Mutations in a nanobody designed against a DUF3718 domain-containing protein

The target is a DUF3718 domain-containing protein from Gammaproteobacteria.

Target sequence: MKPLNLCFVILFFSLPIMANEFSQANKLSKTPGFDKIKLTYEKCVLTKGVRFAKVSTLSETIKFAPLACKRELLAIRKFFLHSAFKQAVIIELVDSIRAGVEIDLINTVYKERLKYVK

Starting nanobody, numbered sequentially along the chain: QVQLVESGGGLVQAGGSLRLSCAASGITSPIYAMGWYRQAPGKERELVAGIFWKSGSTYYADSVKGRFTISRDNAKNTVYLQMNSLKPEDTAVYYCAAGGLGRSNNDYWGQGTQVTVSS

Modelled complex:
């Protein structure tokens, strides 16, 4: 008699493999925990950007502020690794977030610099 | 701000074909995906097809698999929906949508284009 057969069947009782990655990506704003880890990364980059802008060129600030927040970006990647997303989709989502935050950084740094002109 | 312009809708007989186009412009945040939704009178809006921008991974609703094909032109920031073997139940307003992960989880929507399939 093989009592492990029941445990084996339970372990393979999983969600459908045809999970809709596209629908899951579209619902990220409603996914518990996602907003917090994204905001943590955004705040890190923008905070470093404001601080670095006081002592660095525009070019240096935009390059180095995101690099100072690699841990926070890794947290976003780790969040997606616990999802059903394929690796290529994870890369694409992380790149979209990073690029969006870097655009916000540019705007924030220019806004900070305009305080000393106006 | 992202603006989406749909084209290619119209009236077609059952069994016919249409090709919808959606051009994206004014991109201020990276788009990770584009897709097509439809809404028939008295029904909720439903996802029909989608494509991830870089990977090219696609999704199709079960009701359109094998009949509809989504594709993209990276140089033009344009997505297409080839609709073959059209049925009267495909009659709806078709909306292009794009997803970005900027500051406010931006979903961008087109104005919609009517597709009518007659018997």
């Amino acid at each position: 008699m093989k009592p492990l057969n029941l445990c084996f069947v339970i372990l393979f009782f999983s969600l459908p493999i045809m999970a809709n990655e596209f629908s899951q990506a579209n619902k990220l704003s409603k996914t518990p925990g996602f907003d917090k880890i994204k905001l943590t990364y955004e705040k890190c980059v923008l905070t470093k950007g404001v601080r670095f802008a006081k002592v660095s060129t525009l070019s240096e600030t935009i390059k180095f502020a995101p690099l100072a927040c690699k841990r926070e970006l890794l947290a976003i990647r780790k969040f997606f690794l616990h999802s059903a997303f394929k690796q290529a989709v994870i890369i694409e989502l992380v790149d979209s977030i990073r690029a969006g935050v870097e655009i916000d950084l540019i705007n924030t740094v220019y806004k900070e610099r305009l305080k000393y002109v106006k | 701000q992202v603006q989406l312009v749909e084209s290619g809708g119209g009236l077609v007989q059952a069994g016919g074909s249409l090709r919808l186009s959606c051009a994206a412009s004014g991109i201020t945040s990276p788009i990770y995906a584009m897709g097509w939704y439809r809404q028939a009178p008295g029904k909720e809006r439903e996802l029909v097809a989608g494509i991830f921008w870089k990977s090219g991974s696609t999704y199709y609703a079960d009701s359109v698999k094998g009949r509809f094909t989504i594709s993209r032109d990276n140089a033009k920031n344009t997505v297409y929906l080839q609709m073959n073997s059209l049925k009267p139940e495909d009659t709806a307003v078709y909306y292009c949508a794009a997803g970005g992960l900027g500051r406010s989880n931006n979903d961008y929507w087109g104005q919609g284009t009517q597709v009518t399939v007659s018997s």

All structures and effects on binding described here come from computational prediction, not laboratory measurement.

The first trial applies p.Tyr32Phe + p.Asn105Glu to the starting nanobody, the initial template. Binder Tyr32 in CDR1 lies against target Ala25 and Leu93 and hydrogen-bonds to Asn26 and the Ala25 backbone, while binder Asn105 rests on target Ser29. Owing to these mutations, the predicted complex weakens greatly, with no reliable placement of the binder. Losing the tyrosine hydroxyl may contribute, but so may the added charge.

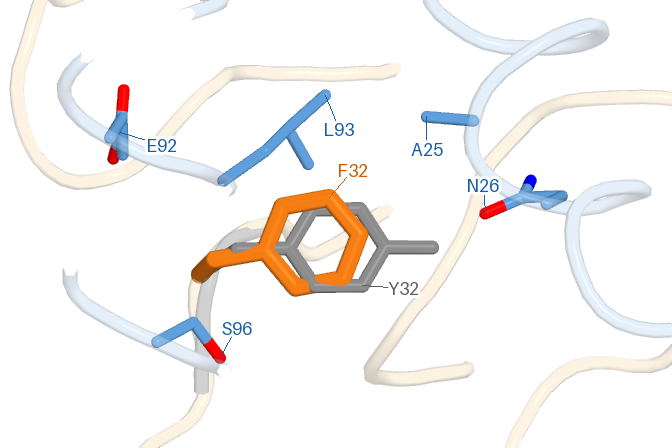
p.Tyr32Phe overlaid on the template pose near target Ala25, Asn26 and Leu93, with the old side chain gray, the new one orange and target residues blue. Throughout, dashed lines are the polar contacts of just the one model drawn; only those that persist from model to model count as bonds in the text.

Trial 2 tests p.Lys54Arg + p.Gly102Ser + p.Asn105Gly + p.Asn106Pro. Binder Lys54 contacts target Glu92 and forms a salt bridge with Asp95, and the binder's Gly102 backbone bonds to target Lys38. Binder Asn105 meets target Ser29, whereas Asn106 has no stable partner. With these introduced, predicted affinity falls sharply and the pose becomes uncertain. Arginine keeps the charge, so altered CDR3 backbone flexibility is one possible cause.

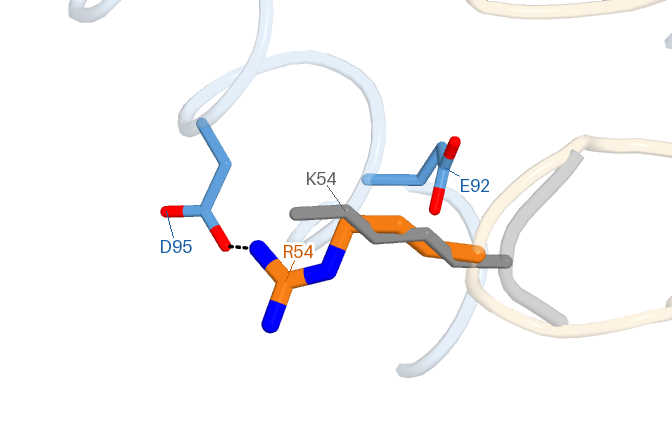
p.Lys54Arg beside target Glu92 and Asp95.

Trial 3 combines p.Gly35Ile + p.Tyr59Phe + p.Arg103Trp + p.Asp107Pro. Binder Tyr59 lies against target Asn20 and Phe22, and the other three residues only graze the target. Predicted affinity for this variant goes far down, leaving no dependable pose. Added bulk or a stiffened CDR3 could be responsible.

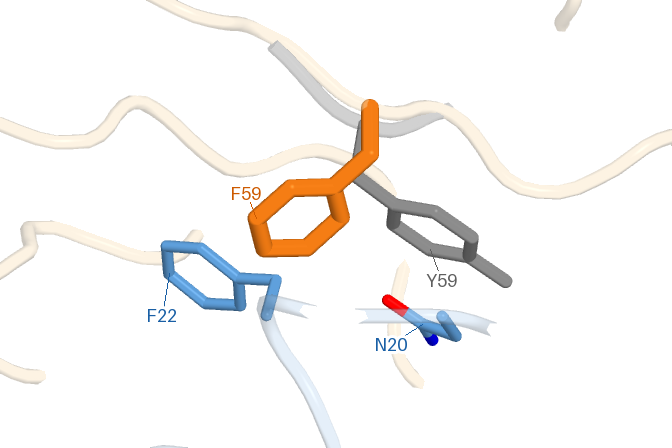
p.Tyr59Phe overlaid on the template pose near target Asn20 and Phe22.

Trial 4 makes p.Tyr32Val + p.Ile51Leu + p.Leu101Asp + p.Asn105Ser. Alongside the contacts of Tyr32 and Asn105, binder Leu101 sits against target Leu28, Leu93 and Ile97, and binder Ile51 brushes target Phe22. Modelled binding under these mutations is severely impaired, and the binder's position is unresolved. A carboxylate should suit that hydrophobic patch poorly, though the ring at binder position 32 is also lost.

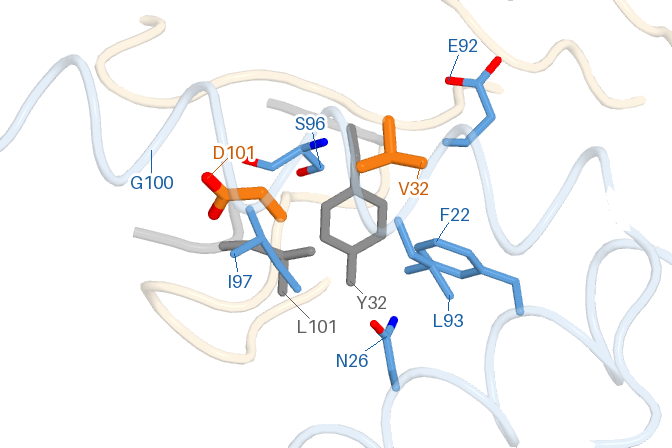
p.Leu101Asp and p.Tyr32Val near target Asn26, Leu93 and Ile97.

Trial 5 introduces p.Gly99Tyr alone, at a CDR3 position with no consistent target contact. The change seems to help predicted binding, and the variant becomes the template. Binder Tyr99 lies against target Phe22 and Asn26, and binder Tyr32 gains a hydrogen bond to the target's Asn26 backbone. The new ring probably fills vacant space, outweighing the lost contacts of binder Pro30, Tyr37 and Tyr59 with target Ser96, Asn26 and Phe22, respectively.

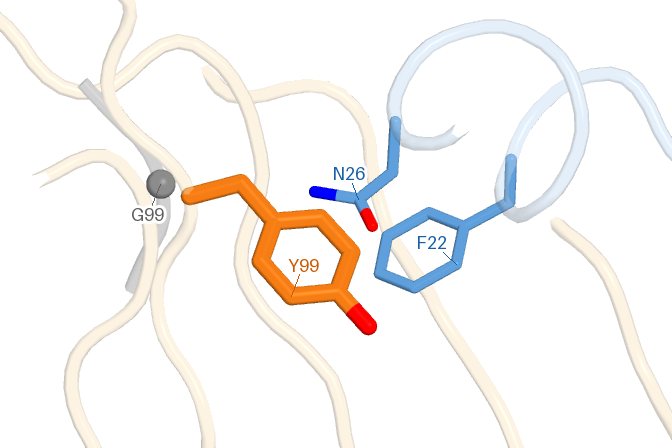
p.Gly99Tyr beside target Phe22 and Asn26.

Trial 6 tests p.Phe52Leu in CDR2, where the binder's ring touches target Glu21, Phe22, Ala25, Val89 and Glu92. Owing to this mutation, the modelled complex weakens markedly and has no trustworthy pose. Leucine is hydrophobic too, so the size and flat shape of the ring probably matter.

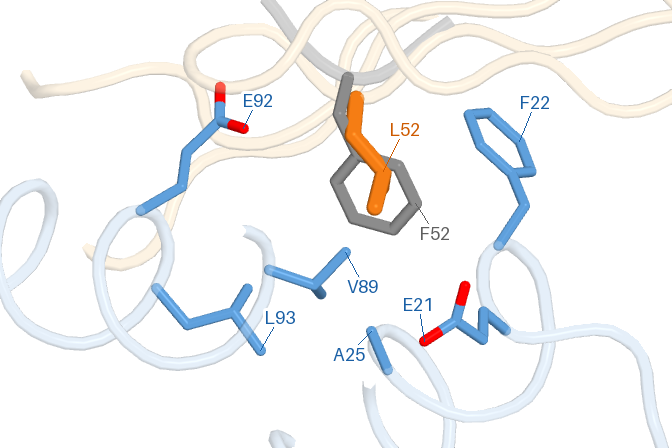
p.Phe52Leu overlaid on the template pose near target Phe22, Ala25 and Val89.

Trial 7 makes p.Ser55Asp. Binder Ser55 hydrogen-bonds to target Glu92 through both backbone and side chain. With aspartate introduced, predicted affinity drops steeply and no clear pose emerges. The site probably needs a small hydrogen-bond donor, and aspartate replaces one with a charge that should repel the glutamate.

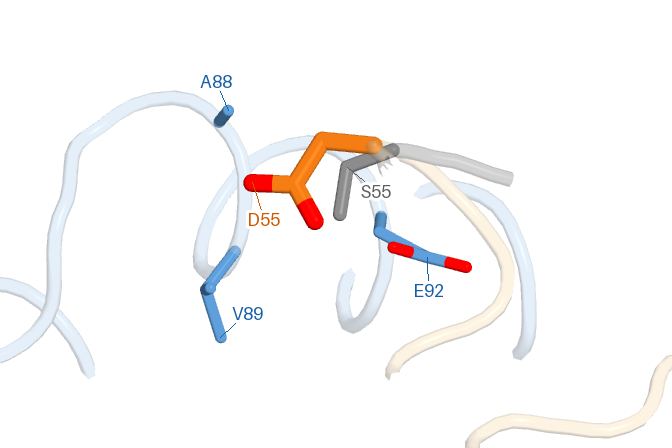
p.Ser55Asp overlaid on the template pose near target Ala88, Val89 and Glu92.

Trial 8 combines p.Gly50Thr + p.Tyr59Leu + p.Tyr99Leu + p.Gly102Ile. Binder Gly50 skims target Phe22, binder Tyr59 meets target Asn20, binder Tyr99 covers target Phe22 and Asn26, and binder Gly102 bonds to target Lys38. Predicted affinity for the variant goes down heavily, without a credible pose. Two rings vanish and two glycines gain branched side chains, so no single cause stands out.

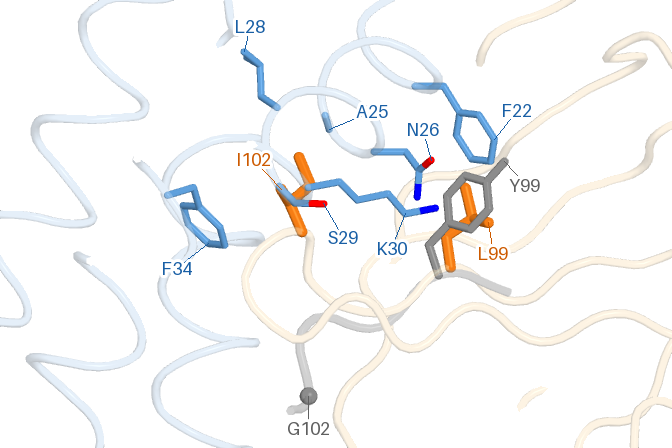
p.Gly102Ile and p.Tyr99Leu overlaid on the template pose near target Phe22, Asn26 and Phe34.

Trial 9 tests p.Tyr59Pro, replacing the binder ring that rests on target Asn20. Predicted binding under this mutation is badly impaired. Proline touches target Phe22 instead, an exchange that does not by itself explain so large a loss. It may distort the binder's strand as well as remove the tyrosine's surface.

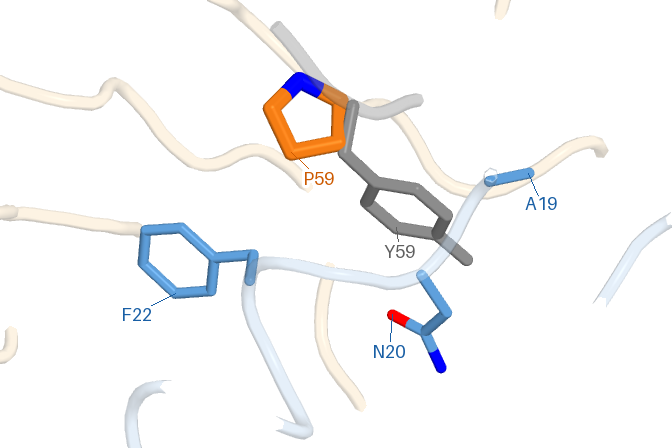
p.Tyr59Pro near target Ala19, Asn20 and Phe22.

Trial 10 introduces p.Gly35Tyr at a binder position in marginal contact with target Phe22. The change seems to hurt predicted binding greatly, and the complex cannot be placed reliably. Together with the isoleucine of trial 3, this suggests little room for a side chain here.

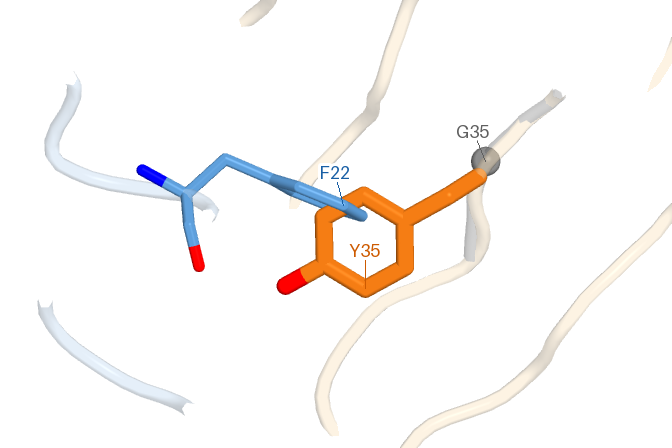
p.Gly35Tyr overlaid on the template pose beside target Phe22.

Trial 11 pairs p.Thr28His + p.Ala33Gly. Binder Thr28 grazes target Ile103, and binder Ala33 sits against target Phe22. Owing to the pair, the predicted complex weakens. Histidine remains peripheral, while glycine keeps only a faint contact with target Phe22, making the missing methyl group the likelier, though unproven, cause.

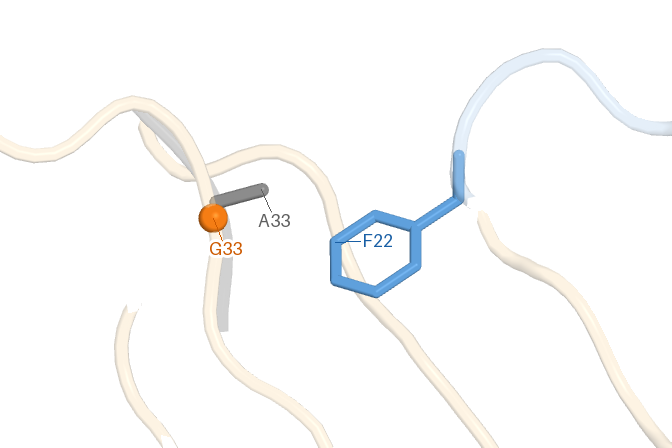
p.Ala33Gly beside target Phe22.

Trial 12 makes p.Gly50Met + p.Ile51Tyr + p.Ser55Lys + p.Asp107Leu. Binder Gly50 and Ile51 border target Phe22, and binder Ser55 bonds to target Glu92. Binder Asp107 now hydrogen-bonds to target Asn26 and pairs with Lys30. With these mutations introduced, computed affinity falls sharply and the pose is indeterminate. Lysine complements the glutamate's charge but may be too long to replace serine, and crowding near target Phe22 is also possible.

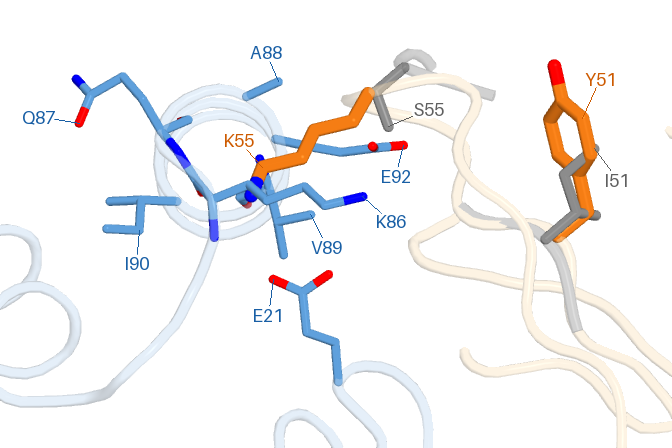
p.Ser55Lys and p.Ile51Tyr overlaid on the template pose near target Glu21, Val89 and Glu92.

Trial 13 tests p.Tyr32Asp alone. The binder's tyrosine lies on target Ala25 and Leu93 and bonds to the Asn26 backbone. Predicted affinity for this variant goes far down, with no settled pose. Considering the earlier phenylalanine and valine variants too, the site appears to favor a ring for packing combined with a hydroxyl for hydrogen bonding.

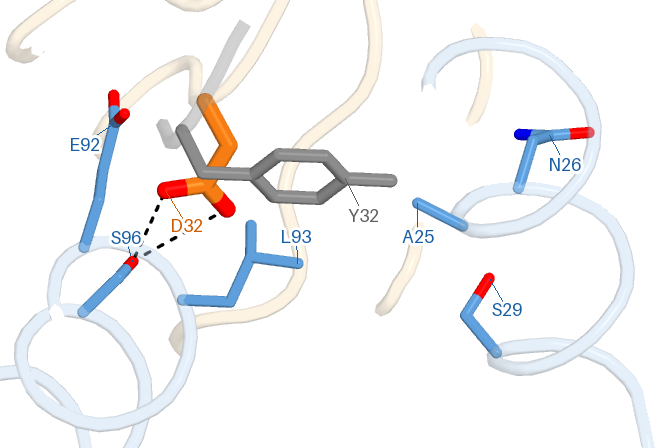
p.Tyr32Asp near target Ala25, Asn26 and Leu93.

Trial 14 pairs p.Ala33Pro + p.Asp107Glu, altering the binder's contact with target Phe22 and its polar links to target Asn26 and Lys30. Modelled binding under the pair is strongly impaired. Proline still touches target Phe22, but glutamate only brushes target Lys30. Binder Tyr32 also loses its bond to the target's Asn26 backbone, and binder Leu101 leaves target Leu93, suggesting a wider shift that either mutation could cause.

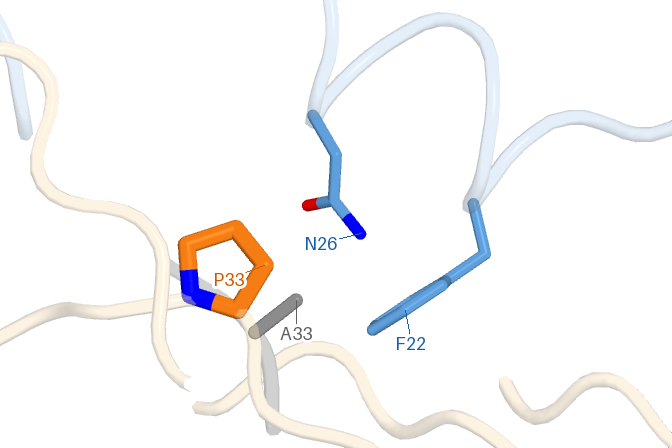
p.Ala33Pro near target Phe22 and Asn26.

Trial 15 combines p.Gly50Ala + p.Phe52Ala + p.Lys54Asp + p.Tyr59Arg. In this CDR2 segment, binder Gly50 and Phe52 face target Phe22, while binder Lys54 and Tyr59 contact target Glu92 and Asn20, respectively. The combination seems to hurt predicted binding severely, and no convincing pose remains. Removing the Phe52 ring could suffice, given trial 6, and aspartate adds negative charge beside an acidic target surface.

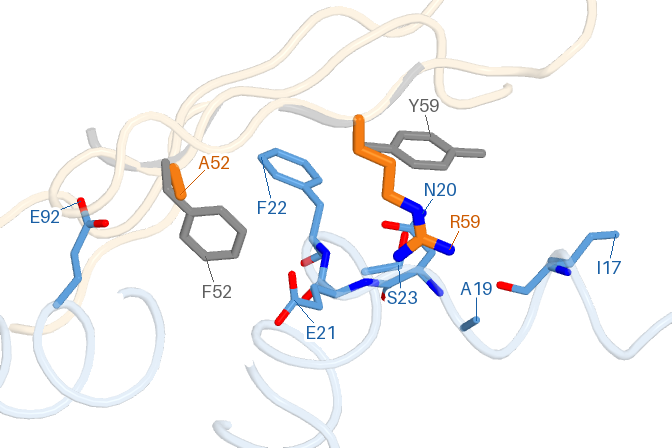
p.Tyr59Arg and p.Phe52Ala overlaid on the template pose near target Asn20, Phe22 and Glu92.

Trial 16 makes p.Ser57Ile + p.Gly100Asp. Binder Ser57 skims target Val89, and binder Gly100 has no lasting contact. Owing to these mutations, the predicted complex strengthens, and both enter the template. Isoleucine lightly touches target Lys86, Ala88 and Val89, while aspartate finds no steady partner. Binder Asn105 gains a backbone hydrogen bond with target Lys30, and binder Tyr32 loses its bond to the target's Asn26 backbone. These small shifts do not clearly explain the gain.

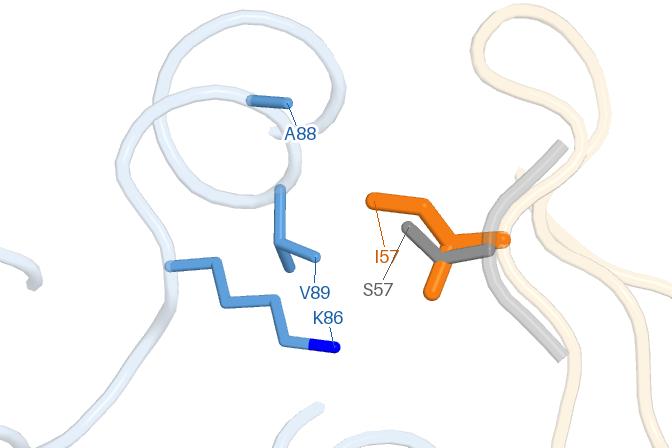
p.Ser57Ile near target Lys86, Ala88 and Val89.

Trial 17 tests p.Thr28Ile + p.Pro30Ile + p.Trp53Arg + p.Asp107Ser. Binder Thr28 grazes target Ile103, and binder Pro30 lies on target Ala99, Gly100 and Ile103. The binder's Trp53 backbone bonds to target Glu92, and its Asp107 engages target Asn26 and Lys30. With these introduced, predicted affinity rises, and all four are carried forward.

Binder Ile30 rests on target Ala99 and makes a backbone hydrogen bond to Ser96, binder Arg53 keeps the backbone bond to target Glu92, and binder Ile28 and Ser107 have no steady contacts. Binder Ile27 now reaches target Ile103 and binder Tyr32 engages target Ala25, while binder Gly102 and Asn105 lose hydrogen bonds. CDR1 may sit better without its proline, but no mutation can be credited individually.

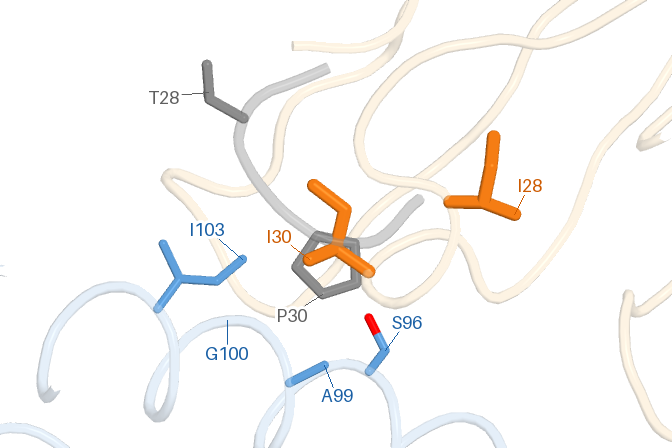
p.Pro30Ile and p.Thr28Ile near target Ser96, Ala99, Gly100 and Ile103.

Trial 18 pairs p.Tyr32Leu + p.Phe52Val. Binder Tyr32 touches target Ala25, Asn26, Leu93 and Ser96, and binder Phe52 spans target Glu21, Phe22, Ala25, Val89 and Glu92. Predicted affinity for the variant goes down steeply, and its pose is unreliable. Smaller aliphatic side chains probably cannot cover the surface these rings occupy.

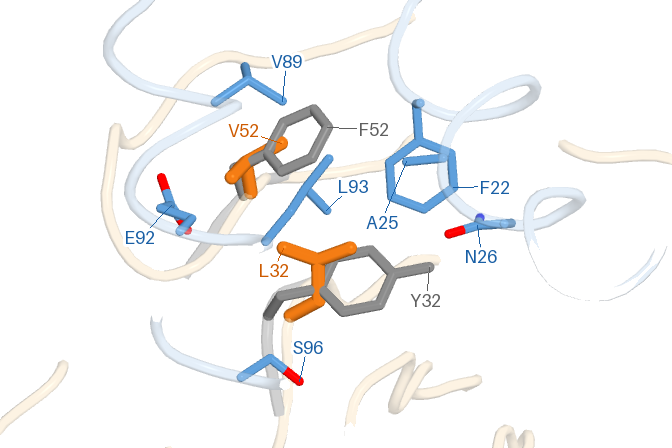
p.Tyr32Leu and p.Phe52Val overlaid on the template pose near target Phe22, Ala25, Val89 and Leu93.

Trial 19 makes p.Gly50Trp + p.Phe52Lys + p.Ser55Lys + p.Gly102His. Binder Gly50 and Phe52 adjoin target Phe22, binder Ser55 bonds to target Glu92, and the binder's Gly102 backbone now bonds to target Ser96. Predicted binding under these mutations is greatly impaired, with no well-defined complex. Losing the ring and the serine hydroxyl may each contribute, as may bulk at the glycine sites.

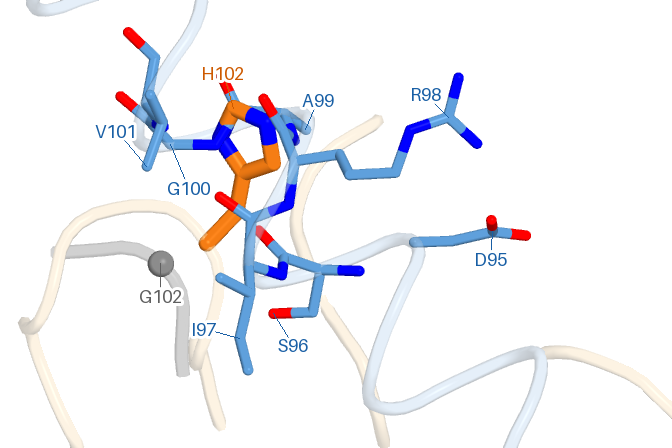
p.Gly102His overlaid on the template pose near target Asp95, Ser96 and Ile97.

The best design is that of trial 17, carrying p.Thr28Ile + p.Pro30Ile + p.Trp53Arg + p.Ser57Ile + p.Gly99Tyr + p.Gly100Asp + p.Asp107Ser. It is predicted to bind far better than the starting nanobody, through a confidently modelled interface.

Final sequence: QVQLVESGGGLVQAGGSLRLSCAASGIISIIYAMGWYRQAPGKERELVAGIFRKSGITYYADSVKGRFTISRDNAKNTVYLQMNSLKPEDTAVYYCAAYDLGRSNNSYWGQGTQVTVSS

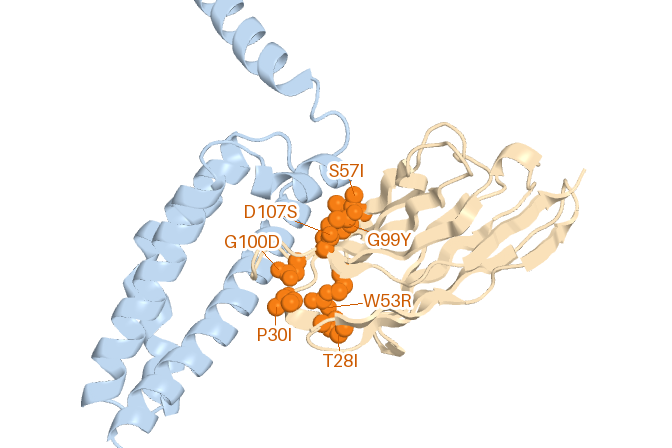
The final complex, with the target pale blue, the binder pale orange and side chains that differ from the start as orange spheres.

The predictions favor aromatic side chains against this largely helical surface: binder Tyr32 on target Ala25, Asn26 and Leu93, binder Phe52 on target Phe22 and Val89, and binder Tyr99 on target Phe22 and Asn26. They also favor keeping binder Tyr59 beside target Asn20, and a small donor, binder Ser55, joining the backbone of binder residues 53 and 54 around target Glu92. With less direct support, they favor binder Lys54 near target Asp95, hydrophobic Leu101 against target Leu28, Leu93 and Ile97, alanine at binder position 33, and Ile30 against target Ala99.

The predictions argue against shrinking the rings at binder positions 32 and 52, placing a charge at 55, adding bulk at 35 or putting proline at 59. Replacing binder Gly50 or Gly102 also appears unfavorable, although those mutations occur only in combination with others.